Shaping an antibody Fv against a fibronectin type-III domain

A lysine projects from a proline-rich loop of the target, a fibronectin type-III domain-containing protein from Actinomycetota, and the starting antibody Fv meets it with two acidic side chains. All structures and effects on binding here are computed, reflecting how a structure prediction model rates the interface, and none is measured. Numbering runs sequentially along each chain, without an antibody numbering scheme.

Target: MLVPPTKPTVALTKSRATISWQFPVGATTPSAFVIERKSGNAWVTVGEVAADKRTFATTVRALGGSAGKSVTVRVVATLGDQRAESPSTTARVPRR

Starting design: VH: DVQLKQSGPGLVQPSQSLSITCTVSGFSLTTSNIHWVRQSPGKGLEWLGVINYLGIAQYNAAFISRLTISKDNSKSQVFFKMNSLQANDTGIYYCGRNAVYNPIGYWGQGTSVTVSS VL: DIQMTQTTSSLSASLGDRVTISCRASQDVKKYLNWYQQKPDGTVKLLIYYANNLQSGVPSRFSGSGSGTDYSLTISNLEQEDIATYFCQQYHLDPETFGGGTKLEIK

Here is the predicted structure of the unmutated complex.
């Protein structure tokens, strides 16, 4: 059974974002990790990285963010038709 | 064995800063996340923030204006500093290491903090 | 914020009993829920993570169940050492939040 990644940590500057997570050693290896952001009631794909990666760099704009507002993200392990979604993390974009 | 040992003052005057050092053993700060939680009579248990294995901190929005979490990996120490304490900040403050799928698998012994009027 | 409610603040039971402690979330927490034990001396220990997974070193008489907004911790064959306060915690959405606790007493 595919297991979810851990709750990610999000580092934000006014323009850049780094999302980091962990995955248990010995668990079923996913084919990829997909990074998603919350948009209203839906989740939108921001990027995808190989199964050996634990970080993803992007922009505040790609996460749907702007100064002083919050962004919500999760990391999804995928393998074939299986998806395992991490808990969500919300972080506030710096004002300046 | 995994251990988290906390130090810091027990009595703080209003408007002053609280500093707690969490010294860890049995694991590396480069592979673990360290959370901070407090327990107060008025609000029970509250999550305050986390510093991850990469040194990136995230904070509960209610505390972000006055809380800083940092670490020194080579000394196995995590530093908690909270400014502008008031009486309702009285409580027990804990550091804790994540387990695989949860935020806090192993807890420090707690630091009792009293903010005198 | 997601509010976690443990409506039973205190529970009294006999040795050997089976007890169930309930926790309700203000919205779906998708099984991102932990259970903790706080002993009278203040020491805290993780019991259950991701709703129903037993933490290493925790006796098998502890179990977790639930989904959505409703979760439970069950202690079977209650022992004297189980005198403690039990807290649920969600980590689905920030900020992570805790229930108010259920104090278990042995009569």
């Amino acid at each position: 059974m595919l297991v979810p990644p851990t709750k990610p940590t999000v580092a934000l500057t006014k323009s850049r974002a780094t999302i980091s997570w962990q995955f248990p050693v010995g668990a079923t290896t996913p084919s990829a990790f997909v990074i998603e952001r919350k948009s209203g009631n839906a989740w939108v794909t921001v990027g995808e990285v190989a199964a050996d990666k634990r970080t993803f760099a992007t922009t505040v704009r790609a996460l749907g963010g702007s100064a002083g507002k919050s962004v919500t993200v999760r990391v999804v392990a995928t393998l074939g038709d299986q998806r395992a979604e991490s808990p969500s993390t919300t972080a506030r974009v710096p004002r300046r | 064995d995994v251990q988290l040992k906390q130090s810091g003052p027990g009595l703080v005057q209003p408007s002053q800063s609280l500093s707690i050092t969490c010294t860890v053993s049995g694991f590396s700060l480069t592979t673990s996340n360290i959370h901070w939680v407090r327990q107060s009579p008025g609000k029970g248990l509250e999550w305050l923030g986390v510093i991850n294995y990469l040194g990136i901190a995230q904070y509960n929005a209610a505390f972000i204006s006055r809380l800083t979490i940092s670490k020194d990996n080579s000394k196995s120490q995590v530093f908690f500093k909270m400014n502008s304490l008031q009486a309702n900040d009285t409580g027990i403050y804990y550091c804790g290491r994540n387990a695989v799928y949860n935020p806090i698998g192993y807890w420090g012994q707690g630091t009792s903090v009293t903010v005198s009027s | 914020d997601i509010q976690m409610t443990q409506t039973t603040s205190s529970l009294s039971a006999s040795l050997g009993d089976r007890v169930t402690i309930s926790c309700r979330a203000s919205q779906d927490v998708k099984k991102y829920l932990n259970w903790y034990q706080q002993k009278p001396d203040g020491t805290v220990k993780l019991l259950i993570y991701y709703a129903n997974n037993l933490q290493s070193g925790v006796p098998s008489r502890f179990s977790g169940s639930g989904s959505g907004t409703d979760y439970s911790l069950t202690i079977s064959n209650l022992e004297q050492e189980d005198i403690a306060t039990y807290f649920c915690q969600q980590y689905h959405l920030d900020p992570e939040t805790f229930g108010g606790g259920t104090k278990l007493e042995i009569k």

Light D94 and E96 form the salt bridges to that lysine, target K7. Light Y32 and Y91 rest on target P87. Heavy N52, I56 and Q58 cover target T9, while heavy Y53, V100 and Y101 lie against target Q22 and P24. Each variant is compared with the parent sequence, the best design so far.

The first variant combines light Y32→K, D94→G and E96→D, and the predicted effect is negative. No reliable pose emerges, so any explanation rests on the old contacts. Glycine removes one salt bridge to target K7, aspartate shortens the other partner, and lysine replaces a ring that lay on target S86 and P87.

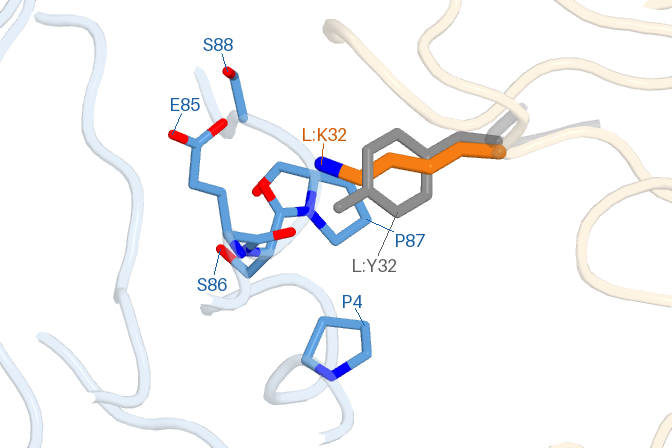
Light Y32→K overlaid on the parent pose near target E85, S86 and P87, with the old side chain gray, the new one orange and target residues blue. The close-ups each come from a single predicted structure, whose polar contacts are dashed; the description keeps to bonds found in a majority of the models.

Heavy Y53→P with light Y91→R and D94→I scores below the parent sequence. The model cannot place this variant with confidence. Proline lacks the hydroxyl with which heavy Y53 could bond to the target W21 backbone, and the light substitutions trade an acid for a base around target K7, plausibly repelling it.

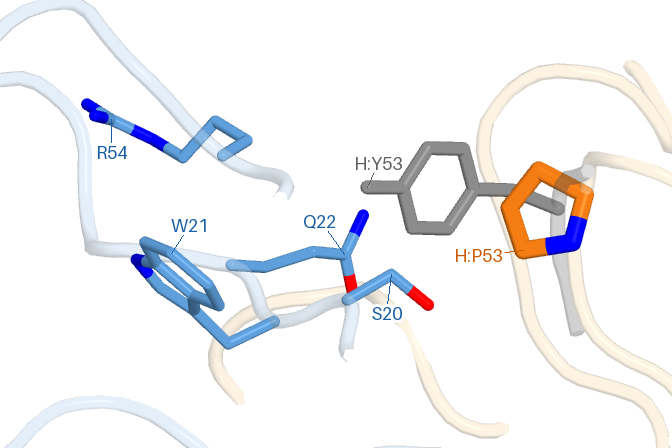
Heavy Y53→P overlaid on the parent pose near target W21 and Q22.

Heavy N52→D with light L93→I and D94→I is expected to hurt. The pose is again uncertain. Heavy N52 bonded to target S20 and light L93 only grazed the target, but the clearest chemical loss is at light 94, where isoleucine cannot pair with target K7.

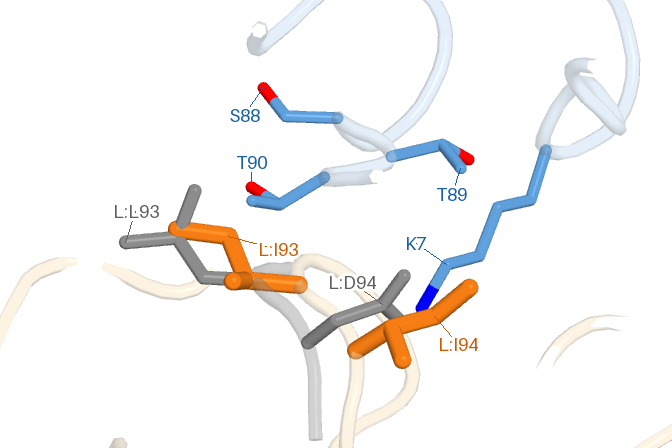
Light D94→I and L93→I overlaid on the parent pose near target K7 and S88.

Combining heavy Q58→R and N98→Y with light D94→M gives a predicted loss. Without a dependable pose, the cause stays open. Methionine gives up a salt bridge, and the longer arginine may fit poorly where heavy Q58 bonded to the target V10 backbone.

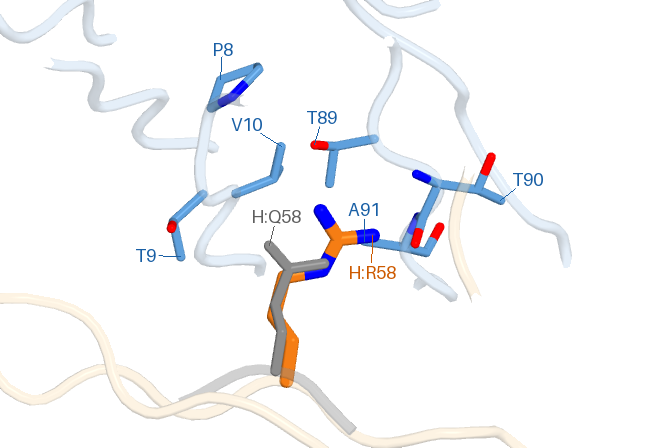
Heavy Q58→R overlaid on the parent pose near target T9 and V10.

A variant with heavy Y53→F and N98→Y and light D94→A is expected to be a weaker binder. Its placement is unresolved. Phenylalanine keeps the ring that lay on target Q22 but cannot bond to the W21 backbone. Every variant so far removes light D94, making it a common suspect, although none changes it alone.

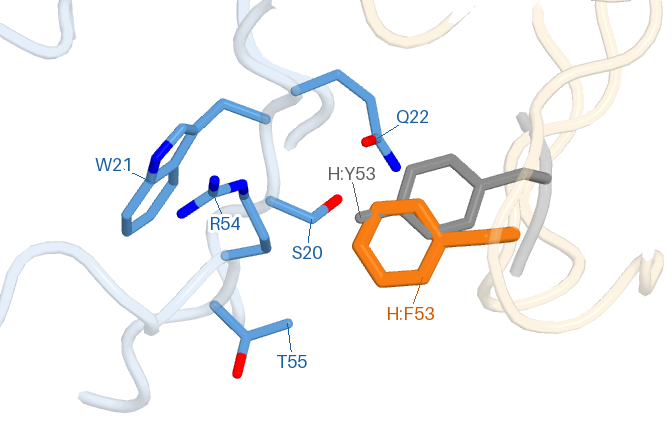
Heavy Y53→F near target W21 and Q22.

Heavy I34→V with light K30→R and L93→F scores about level with the parent sequence, which is kept. Heavy 34 stays off the target, and light F93 only brushes target K7. Light R30 gains a salt bridge to target E85 but also approaches the positive R74, so attraction and repulsion may cancel.

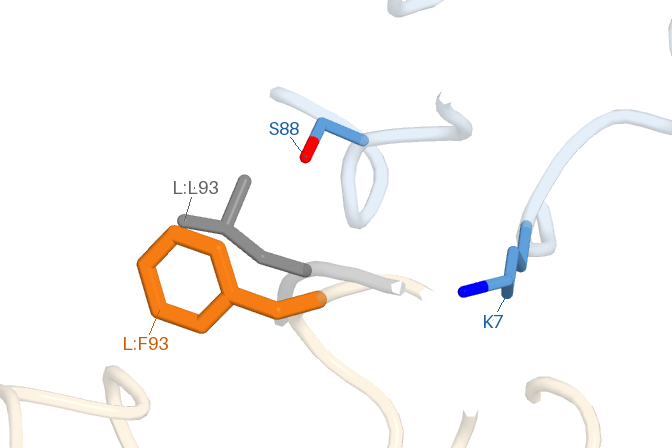
Light L93→F near target K7 and S88.

Heavy V100→M and N102→D with light L93→S give a large predicted gain, and this variant becomes the parent sequence. The longer, flexible heavy M100 packs on target Q22, whereas valine touched P24. Heavy D102 has no steady contact, and light S93 just grazes target S88. Elsewhere, heavy I64 reaches target R92 and light K30 pairs with E85, near R74, while heavy T31 and Y101 lose some contacts. The interface seems to resettle, and no single substitution can take the credit.

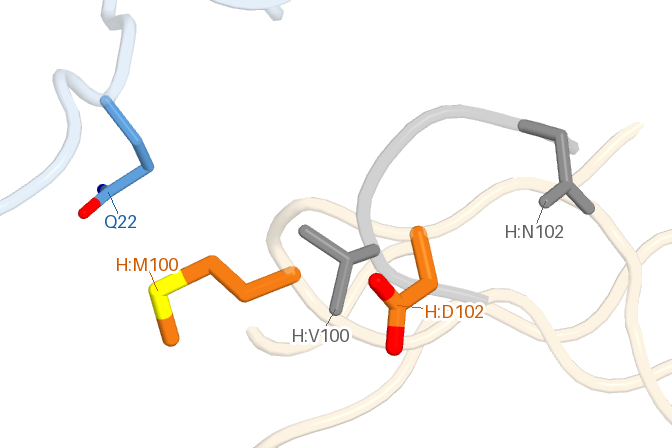
Heavy V100→M and N102→D near target Q22, with the old binder overlaid on the new pose.

Heavy M100→L and P103→S with light S93→L score far below the new parent sequence. The branched heavy L100 returns to target P24, and the contacts with R92 and E85 gained by heavy I64 and light K30 disappear, although hydrogen bonds to target S20 and W21 form. Heavy 103 stays off the target, but losing proline may loosen its loop.

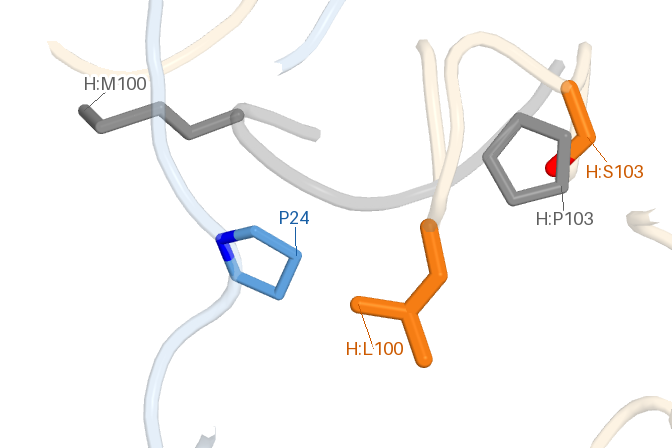
Heavy M100→L and P103→S near target P24, with the old binder overlaid on the new pose.

For light Y32→R, Y91→Q and D94→Y, the predicted effect is strongly negative. No trustworthy pose is found. Both tyrosines had packed on target P87, an arrangement that suits aromatic rings, and light D94 had bonded to target K7 and the T90 backbone. The replacements probably disrupt both patches.

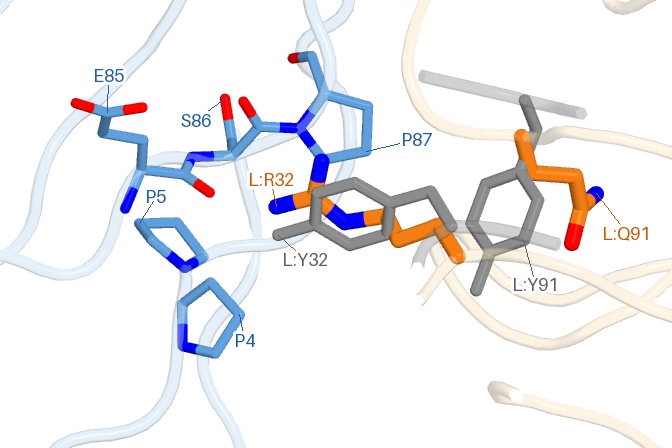
Light Y32→R and Y91→Q overlaid on the parent pose near target S86 and P87.

Heavy N52→R and Y101→D with light Y32→W are expected to hurt. Heavy R52 still touches target T9 but brings positive charge near K7. Heavy D101 loses the tyrosine's broad hold on target T6, Q22, F23 and P24. Light W32 packs on target P4 and P87, yet lacks the bond to the E85 backbone.

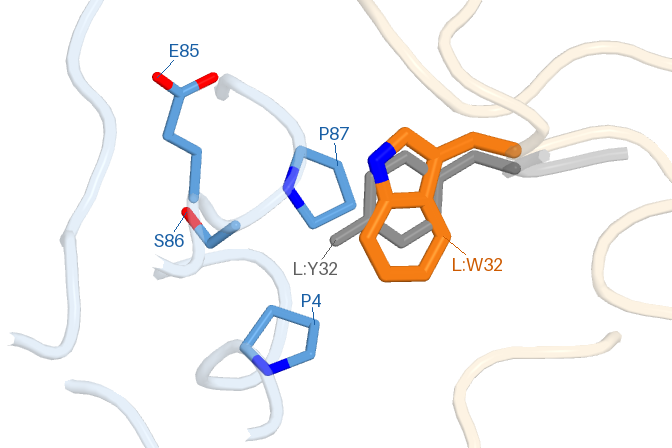
Light Y32→W near target P4, E85 and P87.

Heavy Y53→Q and M100→P with light Y91→R bring a large predicted loss. Both heavy positions let go of target Q22, and light R91 only skims K7 and P87, where tyrosine packed on the proline. Side chains that cover these surfaces seem to matter even with both light acids intact.

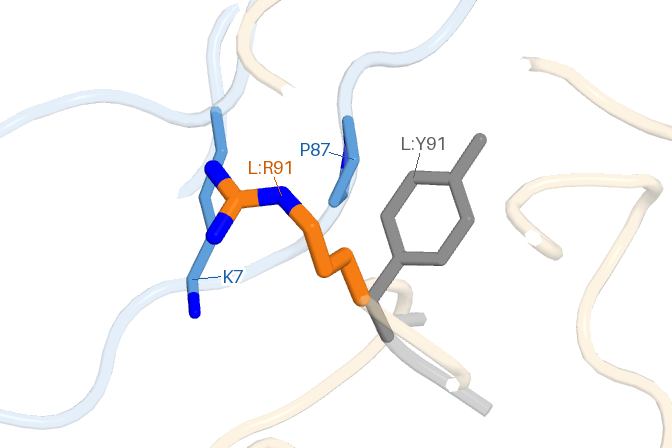
Light Y91→R near target K7 and P87.

With heavy M100→H and light Y91→L and D94→N, the design is expected to be a much weaker binder. Light L91 still packs on target P87, and light N94 hydrogen-bonds to K7 without the charge pairing. Heavy H100 makes no steady contact. The missing salt bridge and lost methionine packing are both plausible causes.

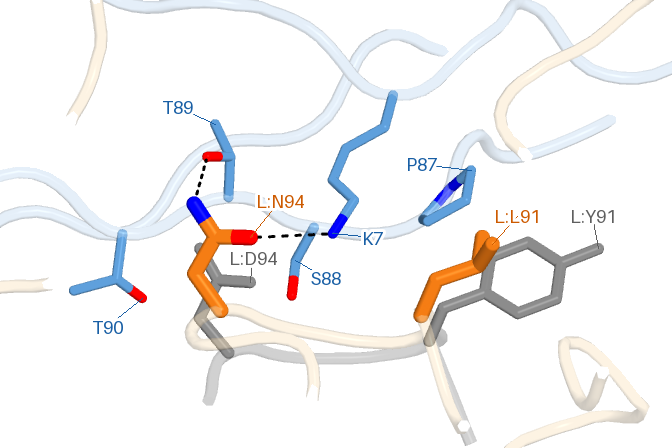
Light D94→N and Y91→L near target K7, P87 and T90.

Light Y32→K, D94→L and E96→D together score far below the parent sequence. As with the similar first variant, the pose is unreliable. Leucine cannot replace the bonds to target K7 and T90, and the shorter acid and lost ring may add to the cost.

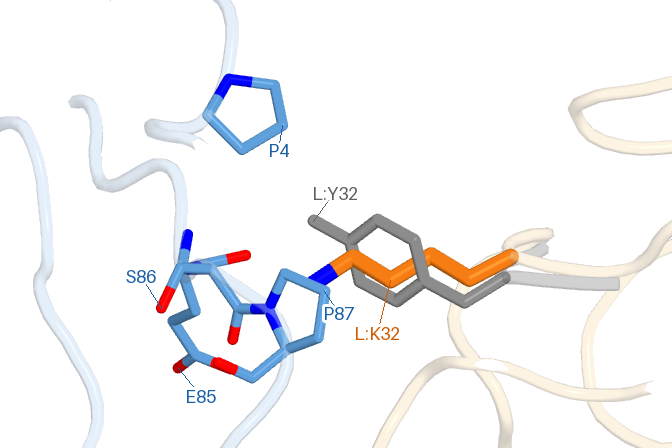
Light Y32→K overlaid on the parent pose near target E85 and P87.

The predicted effect of heavy N52→S and Q58→N with light K30→R is positive, and all three are carried forward. Heavy S52 loses a hydrogen bond to target T9 but still packs there. Heavy N58 keeps the bond to the V10 backbone and adds packing on T9, suggesting that short side chains fit this strand closely. Light R30 adds a bond to the target S86 backbone, although it brought no net gain in its earlier combination.

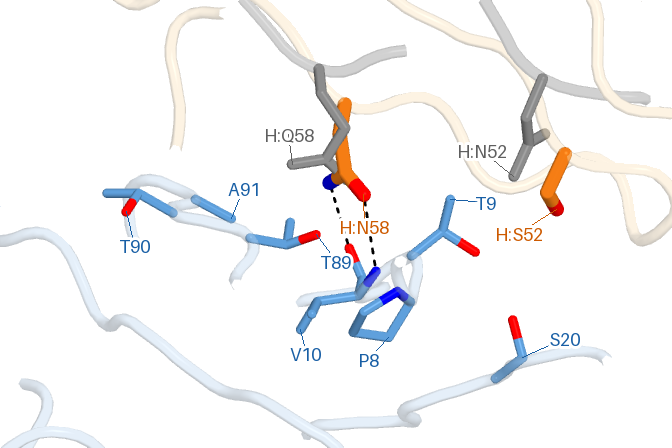
Heavy Q58→N and N52→S near target T9 and V10.

Heavy T31→S, N98→Q and D102→N are expected to help, giving a new parent sequence. Heavy S31 keeps its backbone bond to target Q22, and heavy Q98 lightly touches T6 and Q22. Heavy N102 packs on target T6 and K7 and bonds to the K7 backbone, perhaps outweighing contacts lost by light R30 and Y32. The starting design had this asparagine without those contacts, so its value probably depends on its surroundings.

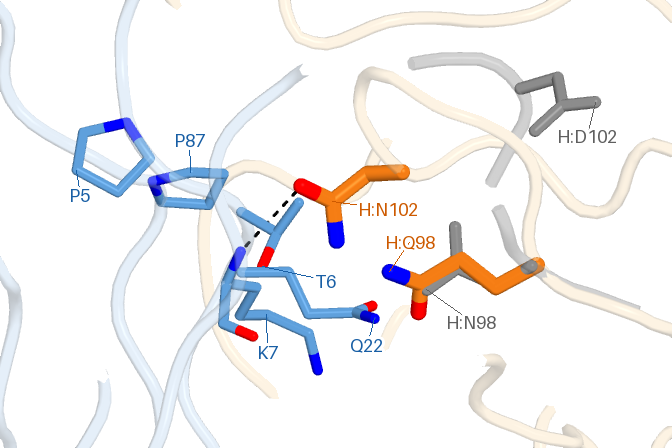
Heavy D102→N and N98→Q near target T6, K7 and Q22, with the old binder overlaid on the new pose.

Heavy N58→V with light Y32→L and S93→T scores below that parent sequence. Heavy V58 loses both the packing on target T9 and the V10 backbone bond. Light L32 keeps target P87 but releases E85 and S86, while light 93 remains marginal. New bonds elsewhere, to target T9 and P5, apparently fail to compensate.

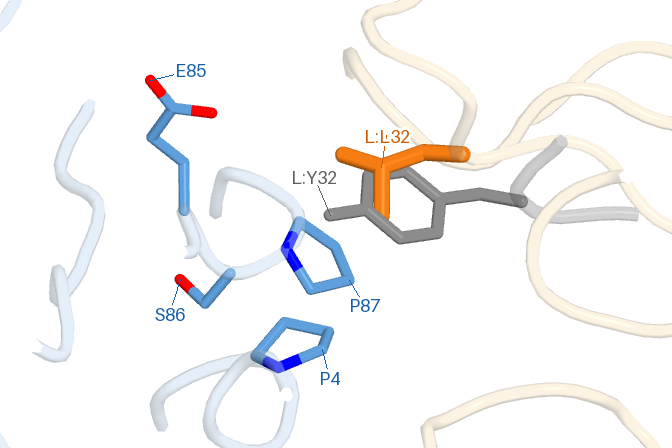
Light Y32→L near target E85, S86 and P87.

The best design overall carries heavy T31→S, N52→S, Q58→N, N98→Q and V100→M with light K30→R and L93→S. It is expected to be a much stronger binder than the start, and its interface is modelled confidently.

Final design: VH: DVQLKQSGPGLVQPSQSLSITCTVSGFSLTSSNIHWVRQSPGKGLEWLGVISYLGIANYNAAFISRLTISKDNSKSQVFFKMNSLQANDTGIYYCGRQAMYNPIGYWGQGTSVTVSS VL: DIQMTQTTSSLSASLGDRVTISCRASQDVRKYLNWYQQKPDGTVKLLIYYANNLQSGVPSRFSGSGSGTDYSLTISNLEQEDIATYFCQQYHSDPETFGGGTKLEIK

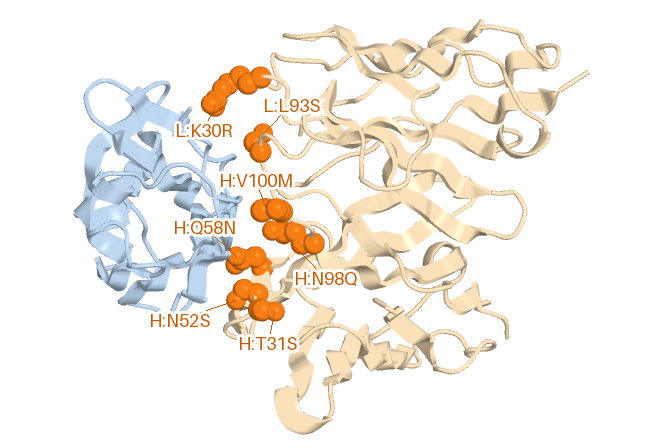
The final complex, with the target pale blue, the binder pale orange and side chains that differ from the start as orange spheres.

The predictions favor acids at light 94 and 96 around target K7, with a neutral amide at heavy 102 reaching its backbone. They favor tyrosines at light 32 and 91 on target P87, the former also bonding to the E85 backbone, and a base at light 30 near the E85 side chain. Along target T9 and V10, short polar residues at heavy 52 and 58 flank heavy I56. Near target Q22 and P24, the preferred set is heavy Y53, Y101 and M100, the methionine resting on P24 in the final model.

The predictions disfavor removing light D94, adding positive charge near target K7, and replacing the contacting tyrosines or heavy M100. Because substitutions always come in groups, these preferences remain inferences about each position.